# Side-chain swaps in a minibinder against a mycothiol-dependent maleylpyruvate isomerase domain protein

The target is a mycothiol-dependent maleylpyruvate isomerase metal-binding domain-containing protein from Actinomycetota.

Target sequence: MDQQVTTGVEQLRRALASTRAILAEVERDHLALPTPCASWDVAALINHFVGSARWSATVVSSSAPAPDEDFAAGDFVAAYEDSITTVTAAFETEGVLDKTFVLPFGEFSGADLLSLTAREQFVHGWDLARAIGRSHDLEPDLATDLLARARSEISDDLRGPDGTAFFGPAVAPASAAPADRLAAFLGRSI

Starting binder sequence: SDRKEAEKLLKKLPLVMMDNPNDDVIDKIIKELENLDVDPEMRKQIQEAIDYVDEWREKRDRRQ

Predicted complex (target, then binder):
């Protein structure tokens, strides 16, 4: 058995499972609550991360984009379960992680897209937990690994001096919990 | 030519859009891209990326 920690696809599975668990606690009267993402209330956040997982799957599968849909208006847990199944299968396809995908934004490896997807899906679970008043000390070992990777991906190359702050300035975390530290690194106000 | 800087900035856009889209940050990146001195092929790619971002923001706004 490889002594390496969780593989990239396994990290994606854990990130998706963490967020799905929080999503299952969302009730309809939560949907209008604000989230740590200023542009999104809970409904908009759900629509974003359900759709974003499907977008990632369509990119690596070379599939047509899915129709735009208001997932929050329906059974959004079932919709997210479909997203999880679809995106996991797409990234498990043999050779995908080594392929190059061409987007208007440039070229990305499947591994780059996996890393981006895993982090954004996990952090949106954190956003959701904050919004609905649940524990946001999420998956400490996973959050630690995601933070380490985010620091290497969003470091000096992306932040640079003056005006290059990737997600806005990093802020002090609310606590030592790794998920709170990741959220603060990504500019979430706590 | 500012081609390398354009490639770097273009790769920032999906990272911002997927995580916590701040329209001020997105607009700043777009403005920086528009001001770069690049070859016509890169200019076309920049415009395609800007059009993609504009459509993405319109879809976001229609859901709210």
């Amino acid at each position: 058995m490889d002594q390496q920690v969780t593989t990239g696809v396994e990290q994606l599975r854990r990130a998706l499972a963490s967020t799905r668990a929080i999503l299952a606690e969302v009730e309809r009267d939560h949907l209008a609550l604000p989230t740590p993402c200023a542009s999104w209330d809970v409904a908009a956040l759900i629509n974003h991360f359900v759709g974003s997982a499907r977008w990632s799957a369509t990119v690596v599968s070379s599939s047509a984009p899915a129709p735009d849909e208001d997932f929050a208006a329906g059974d959004f847990v079932a919709a997210y379960e479909d997203s999880i199944t679809t995106v996991t299968a797409a990234f498990e396809t043999e050779g995908v992680l080594d392929k190059t995908f061409v987007l208007p934004f440039g070229e990305f490896s499947g591994a780059d897209l996996l890393s981006l997807t895993a982090r954004e899906q996990f952090v949106h679970g954190w956003d959701l937990a904050r919004a609905i008043g649940r524990s946001h000390d999420l998956e400490p070992d996973l959050a630690t690994d995601l933070l380490a990777r985010a620091r290497s991906e969003i470091s000096d190359d992306l932040r640079g001096p003056d005006g290059t702050a990737f997600f806005g300035p990093a802020v002090a975390p609310a606590s030592a919990a790794p998920a709170d530290r990741l959220a603060a690194f990504l500019g979430r106000s706590i | 030519s500012d081609r390398k800087e354009a490639e770097k900035l273009l790769k920032k856009l999906p990272l911002v859009m997927m995580d916590n889209p701040n329209d001020d940050v997105i607009d700043k990146i777009i403005k920086e891209l528009e001001n770069l001195d690049v070859d016509p092929e890169m200019r076309k790619q920049i415009q395609e990326a800007i059009d993609y971002v504009d459509e993405w923001r319109e879809k976001r706004d229609r859901r709210q």

All structures and binding effects described here were predicted by computation, and none is an experimental finding.

## Candidate 1: Lys8Gln

Swapping in Lys8Gln left predicted binding about equal to that of the parent, meaning the best design so far. Lys8, in the binder's first helix, only grazed the target's Asp157, and glutamine made no lasting contact. The positive charge appeared to contribute little, and the parent was retained.

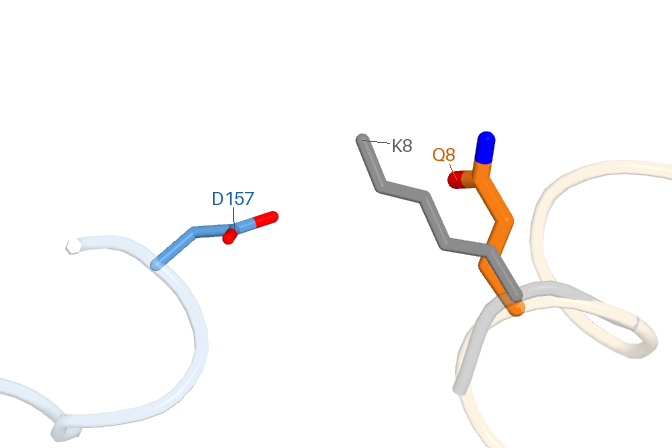
Lys8Gln beside the target's Asp157, with the old side chain in gray, the new one in orange and target residues in blue. Dashes in these pictures mark polar contacts in a single prediction; only those that persist from model to model count as bonds in the text.

## Candidate 2: Met18Gln

The Met18Gln variant was predicted to bind worse and was dropped. In the first helix, Met18 lay against the target's Trp55, Leu116 and Glu120, while its backbone hydrogen-bonded to His48 and His124. Glutamine kept the backbone bonds and added a hydrogen bond to the target's Ser52, but lost Trp55. That new bond may not have repaid the cost of placing a polar amide in partly hydrophobic surroundings.

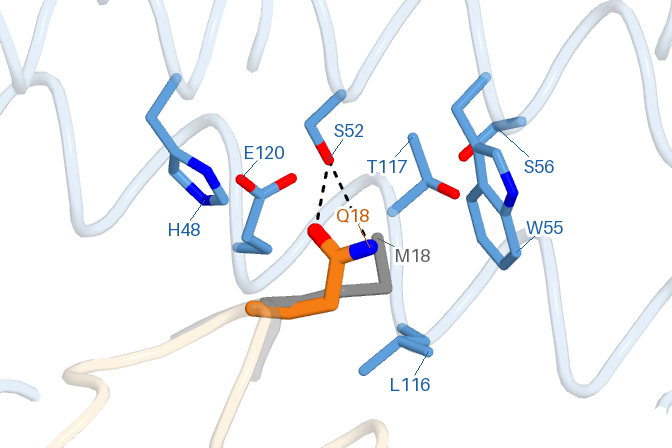
Met18Gln among the target's His48, Ser52, Trp55, Leu116 and Glu120.

## Candidate 3: Leu10Glu

For Leu10Glu, the prediction was much worse binding, and the swap was discarded. Both side chains reached from the first helix to the target's Phe105, but the binder's Gln45 now lost its hydrogen bond to the backbone of the target's Pro104. A carboxylate is costly to strip of water, and probably made a poor neighbor for the aromatic ring.

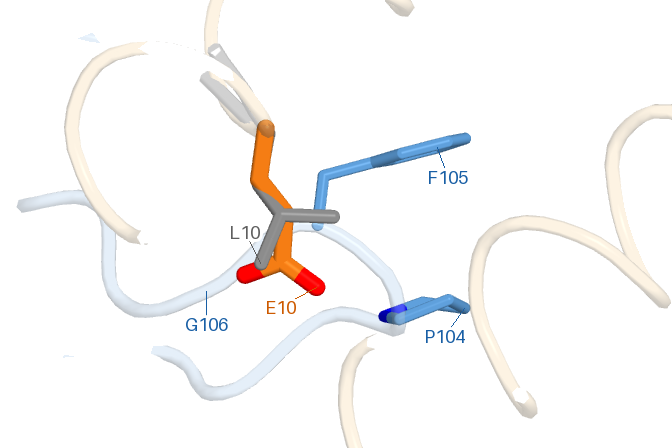
Leu10Glu beside the target's Pro104, Phe105 and Gly106.

## Candidate 4: Arg60Tyr

With Arg60Tyr, predicted binding held steady. Arg60, in the third helix, had no persistent contact, whereas tyrosine rested on the target's Gly51 and Trp55. Other contacts shifted too, with the binder's Arg63 leaving the target's Asn47. The added aromatic contact brought no net benefit, so the parent stood.

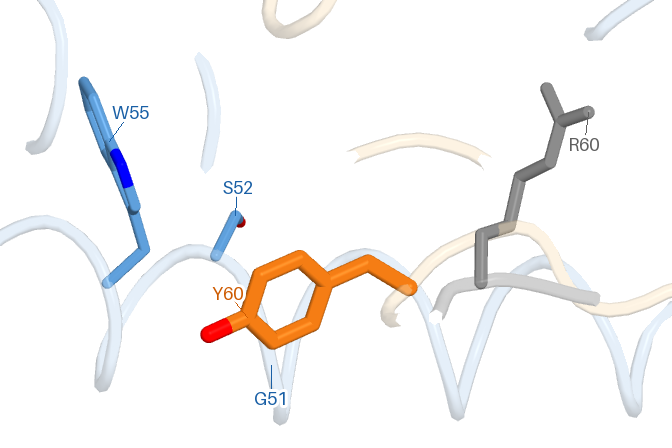
Arg60Tyr near the target's Gly51, Ser52 and Trp55, with the old binder superimposed on the new pose.

## Candidate 5: Leu10Phe + Lys28Arg

Once Leu10Phe + Lys28Arg was engineered in, the binder became a looser predicted partner, and neither swap was kept. Phe10 still met the target's Phe105, while in the second helix Arg28 moved a hydrogen bond from the target's Gly163 backbone to that of Thr164. The binder's Lys11 lost the target's Glu107 and Phe108, and its Val53 lost Phe105. The larger ring may have crowded this patch, although the effects of the two swaps could not be separated.

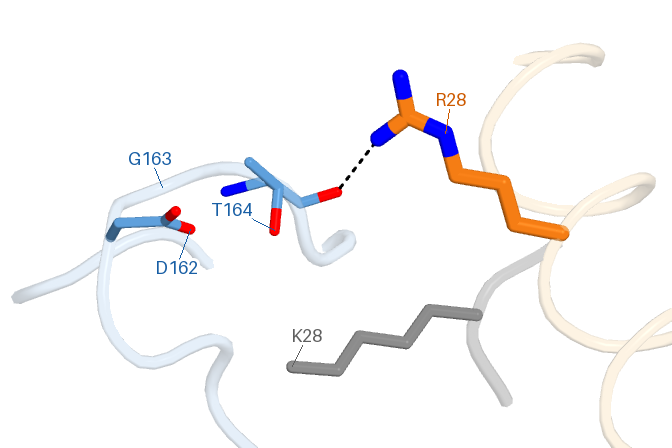
Lys28Arg beside the target's Asp162, Gly163 and Thr164.

## Candidate 6: Gln45Leu

Swapping in Gln45Leu gave a weaker binder in the model, and it was set aside. From the third helix, Gln45 had donated a hydrogen bond to the backbone of the target's Pro104. Leucine cannot make that bond and only brushed the proline, which also lost contact with the binder's Ala49. The amide probably helped hold this target loop in place.

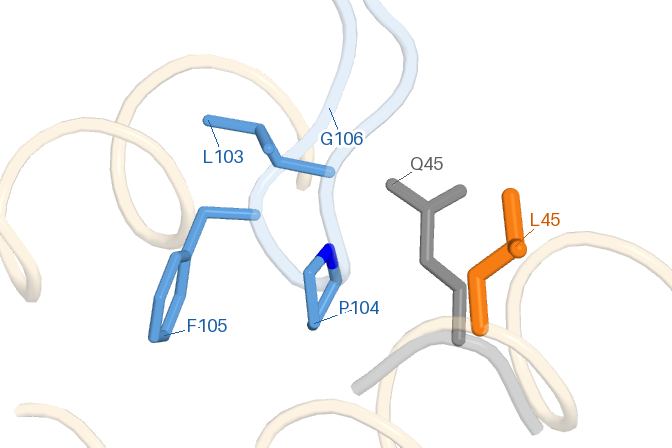
Gln45Leu beside the target's Leu103, Pro104, Phe105 and Gly106.

## Candidate 7: Ala49Phe

The Ala49Phe variant bound far worse in the prediction and was dropped. Ala49, in the third helix, sat against the target's Pro104 and Phe105. Phenylalanine touched both, but the binder's Leu13 and Met17 lost Phe105, and its Tyr52 lost a hydrogen bond to the target's Trp55. Alanine's small size likely left room for Phe105 to settle between the binder's helices.

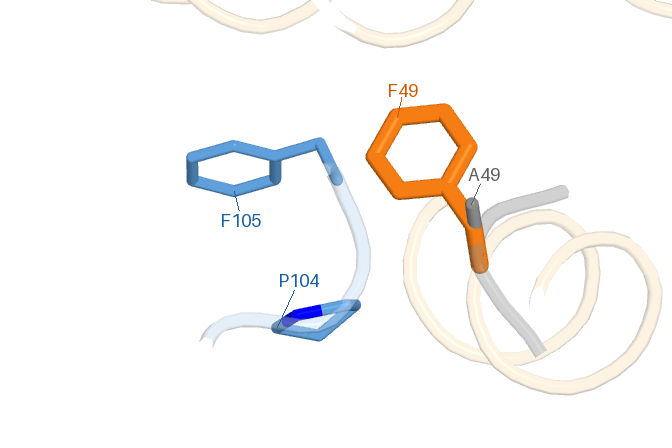
Ala49Phe against the target's Pro104 and Phe105.

## Candidate 8: Met18Val

For Met18Val, the modelled result was about the same binding, so methionine stayed. Valine preserved the backbone hydrogen bonds to the target's His48 and His124 and the contacts with Leu116 and Glu120. Like glutamine, it lost Trp55, so that loss alone could not explain the glutamine result. Nonpolar character seemed to matter more here than reach.

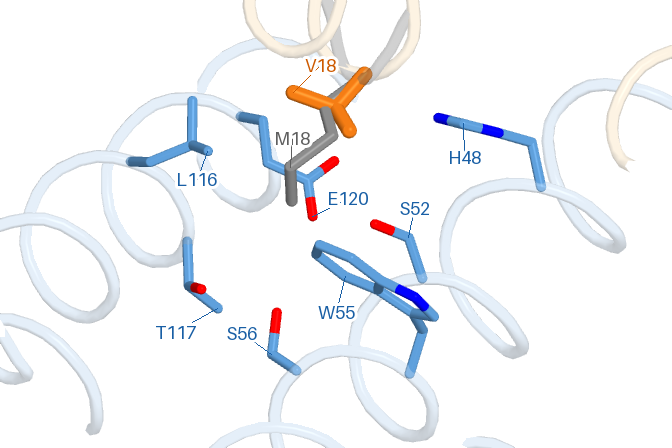
Met18Val among the target's His48, Trp55, Leu116 and Glu120.

## Candidate 9: Gln64Phe

With Gln64Phe, computed binding was essentially unchanged, and the parent was kept. The binder's last residue had made no stable contact, whereas phenylalanine lay along the target's Asp68, Glu69 and Asp70. Meanwhile the binder's Arg63 lost the target's Asn47, so the tail may simply have traded one modest contact for another.

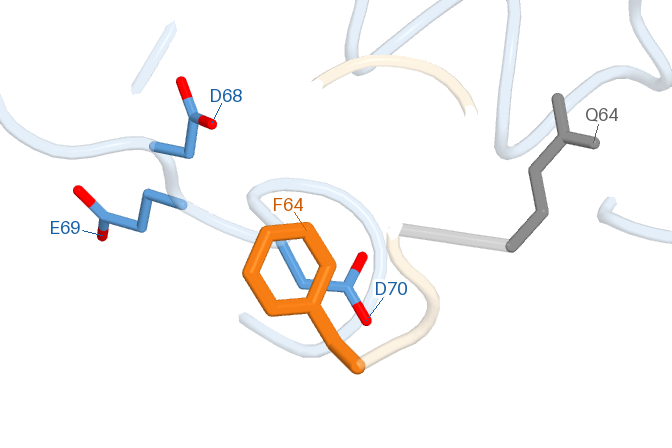
Gln64Phe along the target's Asp68, Glu69 and Asp70, with the old binder overlaid on the new pose.

## Candidate 10: Leu13Met

Engineered with Leu13Met, the binder was predicted to be about as tight a partner as before, and leucine was retained. Both residues touched the target's Phe105 from the first helix, and nothing changed elsewhere. Either of these similarly sized hydrophobic side chains appeared to suit the ring.

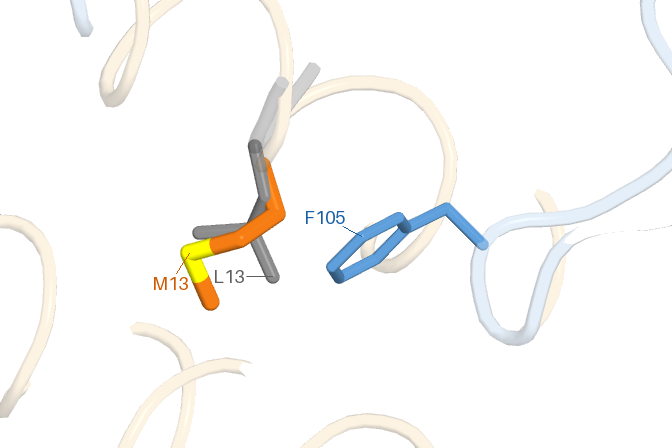
Leu13Met against the target's Phe105.

## Candidate 11: Arg63Tyr

Swapping in Arg63Tyr produced a stronger predicted binder, which became the parent. In the binder's tail, Arg63 had touched the target's Asn47 and formed a salt bridge with Asp68. Tyrosine gave these up to lie along Asp68, Glu69 and Asp70, where its broad ring may have been worth more than an exposed ion pair. The binder's Lys8 also gained a salt bridge to the target's Asp157, but this had appeared in weaker candidates too.

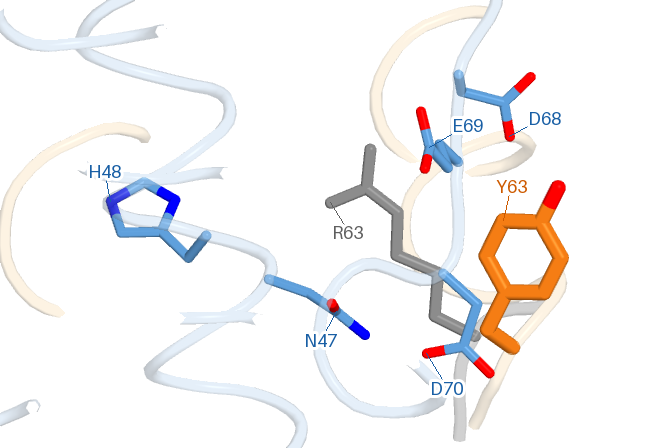
Arg63Tyr near the target's Asn47, Asp68, Glu69 and Asp70.

## Candidate 12: Pro14Phe + Tyr52Met

The Pro14Phe + Tyr52Met variant was predicted to bind better, and both swaps were carried forward. In the parent's first helix, Pro14 touched only the target's Phe105, whereas phenylalanine also reached Trp55, Leu103, Phe108 and Leu116. In the third helix, Met52 kept tyrosine's contacts with the target's Pro104 and Phe105 but lost its hydrogen bond to Trp55. The binder's Lys11 also let go of the target's Glu107 and Phe108.

Filling a hydrophobic pocket and removing a proline from a helix were both plausible benefits, but neither swap could be credited alone.

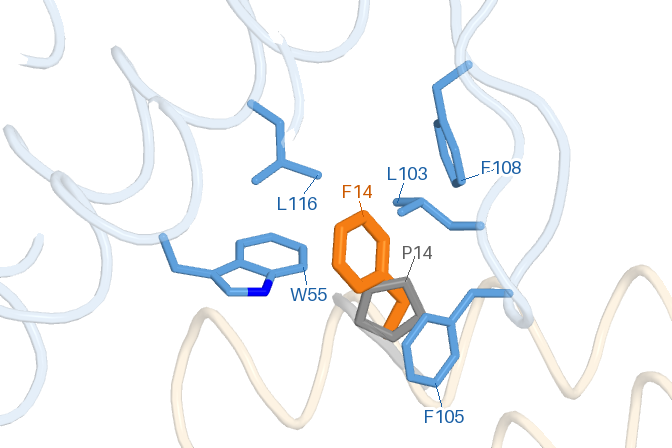
Pro14Phe among the target's Trp55, Leu103, Phe105, Phe108 and Leu116.

## Candidate 13: Asp19Ser

For Asp19Ser, the prediction was better binding, and this candidate became the parent. At the end of the first helix, Asp19 had touched the target's Phe166 and formed a salt bridge with Arg188. Serine hydrogen-bonded to both Glu120 and Arg188 of the target and kept the backbone bond to Arg188. A hydroxyl can both donate and accept, so it probably suited these opposite charges better than a carboxylate that Glu120 would repel. The gain came even though the binder's Leu15 and Met18 lost contact with the target's Leu116, and Met18 with Glu120.

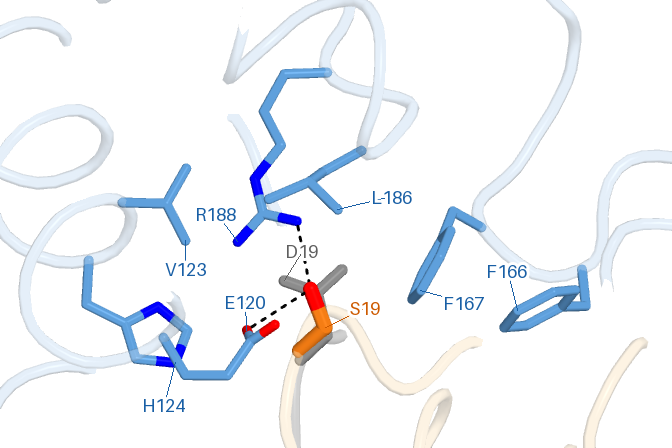
Asp19Ser near the target's Glu120, His124, Phe166 and Arg188.

## Candidate 14: Phe14Trp + Glu48Arg

With Phe14Trp + Glu48Arg, predicted binding weakened, and both swaps were rejected. Trp14 kept phenylalanine's contacts and added the target's Leu113, while Arg48, in the third helix, touched the target's Pro104 as glutamate had. However, the binder's Met18 lost the target's Trp55, and its Arg60 and Gln64 lost Ser39 and Trp40, respectively. The bulky indole may have shifted the binder, though the charge reversal could also have been responsible.

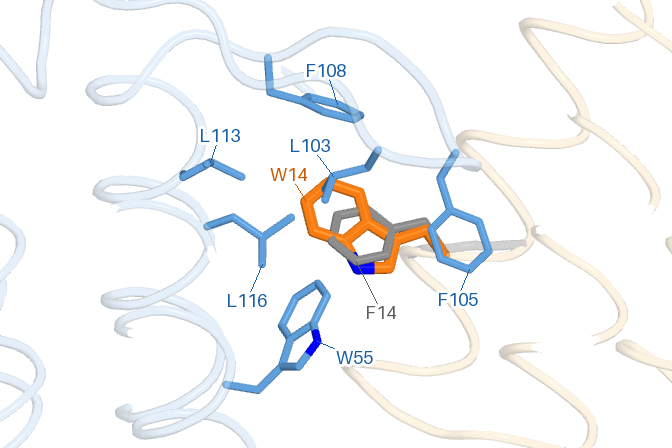
Phe14Trp among the target's Trp55, Leu103, Phe105, Phe108, Leu113 and Leu116.

## Candidate 15: Phe14Leu

With Phe14Leu engineered in, the target had an essentially unchanged partner in the model, and phenylalanine stayed. Leucine touched the target's Phe105 and Phe108 but no longer reached Trp55, Leu103 or Leu116. Those extra contacts therefore seemed dispensable. The earlier gain may have owed more to replacing proline with a helix-friendly hydrophobic residue, or to the accompanying Tyr52Met.

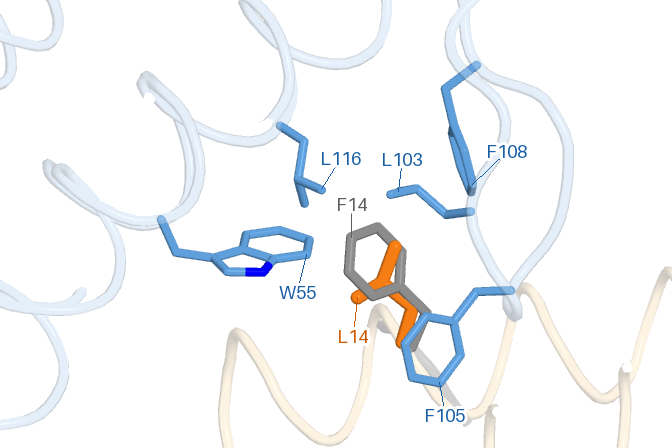
Phe14Leu near the target's Trp55, Leu103, Phe105, Phe108 and Leu116.

## Candidate 16: Leu10Ile + Val25Ala

Swapping in Leu10Ile + Val25Ala left a weaker predicted binder, which was not kept. Ile10 still met the target's Phe105, and position 25, in the second helix, made no lasting target contact with either side chain. The binder's Phe14 lost the target's Leu103, and its Gln64 lost a hydrogen bond to the target's Asp41 backbone. Isoleucine's different branching may have disturbed the fit, but an effect of Ala25 on the binder's own fold could not be excluded.

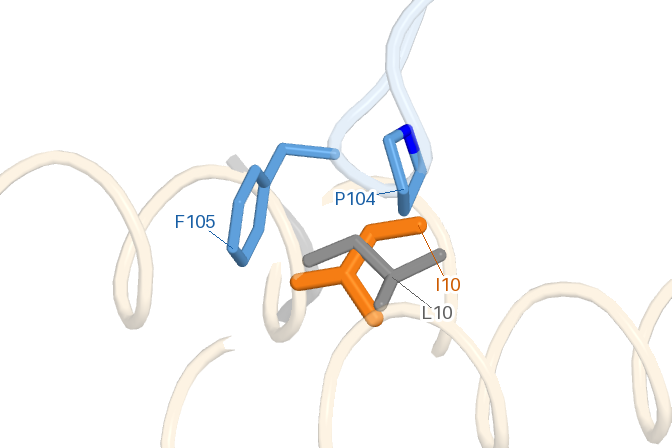
Leu10Ile beside the target's Pro104 and Phe105.

## Candidate 17: Leu10Val

The Leu10Val variant was computed to bind worse and was dropped. Valine still touched the target's Phe105, but the binder's Leu13, Phe14 and Met18 lost the target's Phe105, Leu103 and Trp55, respectively. A new backbone hydrogen bond from the binder's Asp23 to the target's Ser39 did not compensate. A shorter, beta-branched side chain probably supported the hydrophobic cluster less well.

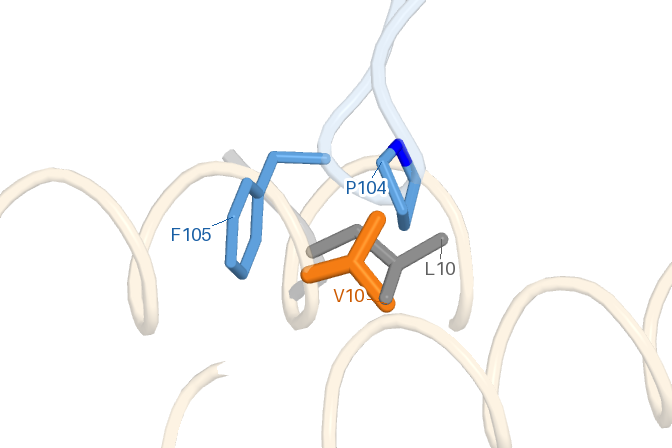
Leu10Val next to the target's Pro104 and Phe105.

## Candidate 18: Leu10Gln

For Leu10Gln, the model gave worse binding, and the parent was retained. Glutamine kept the contact with the target's Phe105 and hydrogen-bonded to the Pro104 backbone. The binder's Gln45 lost its own bond to that backbone, however, and its Met52 lost the target's Trp55. The swap apparently just relocated a hydrogen bond while giving up leucine's hydrophobic surface.

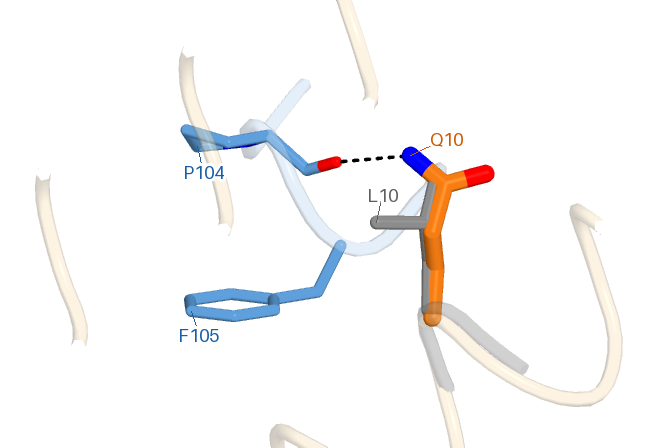
Leu10Gln alongside the target's Pro104 and Phe105.

## The resulting design

The best design was candidate 13, carrying Pro14Phe + Asp19Ser + Tyr52Met + Arg63Tyr. It was predicted to bind far better than the starting binder, with a confidently modelled interface.

Final binder sequence: SDRKEAEKLLKKLFLVMMSNPNDDVIDKIIKELENLDVDPEMRKQIQEAIDMVDEWREKRDRYQ

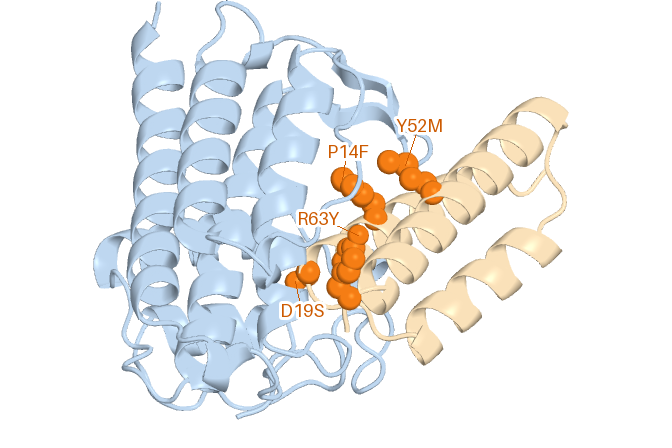
The final complex, with the target in pale blue, the binder in pale orange and side chains that differ from the start as orange spheres.

## What the predictions favor

The predictions favored a close hydrophobic fit around the target's Phe105, made by binder positions 10, 13, 14, 49, 52 and 53. Position 10 preferred leucine, as every candidate that replaced it fared worse, although two carried a second swap. Position 13 accepted leucine or methionine, and position 14 phenylalanine or leucine. Methionine served at 52 but was never tested alone. Small alanine suited 49, and Gln45 secured the edge of the patch by hydrogen-bonding to the target's Pro104 backbone.

At the end of the first helix, the predictions favored nonpolar methionine or valine at 18, with its backbone bonded to the target's His48 and His124. At 19 they favored a small hydroxyl bridging the target's Glu120 and Arg188. In the tail, tyrosine at 63 was preferred to arginine along the target's Asp68 to Asp70.

The changes to avoid were charge at binder position 10 and bulk at 49, which brought the largest predicted losses, followed by polar amides at 10 or 18, valine at 10 and leucine at 45. Extra contact alone was a poor guide, since aromatic rings at 60 and 64 touched more of the target without improving predicted binding.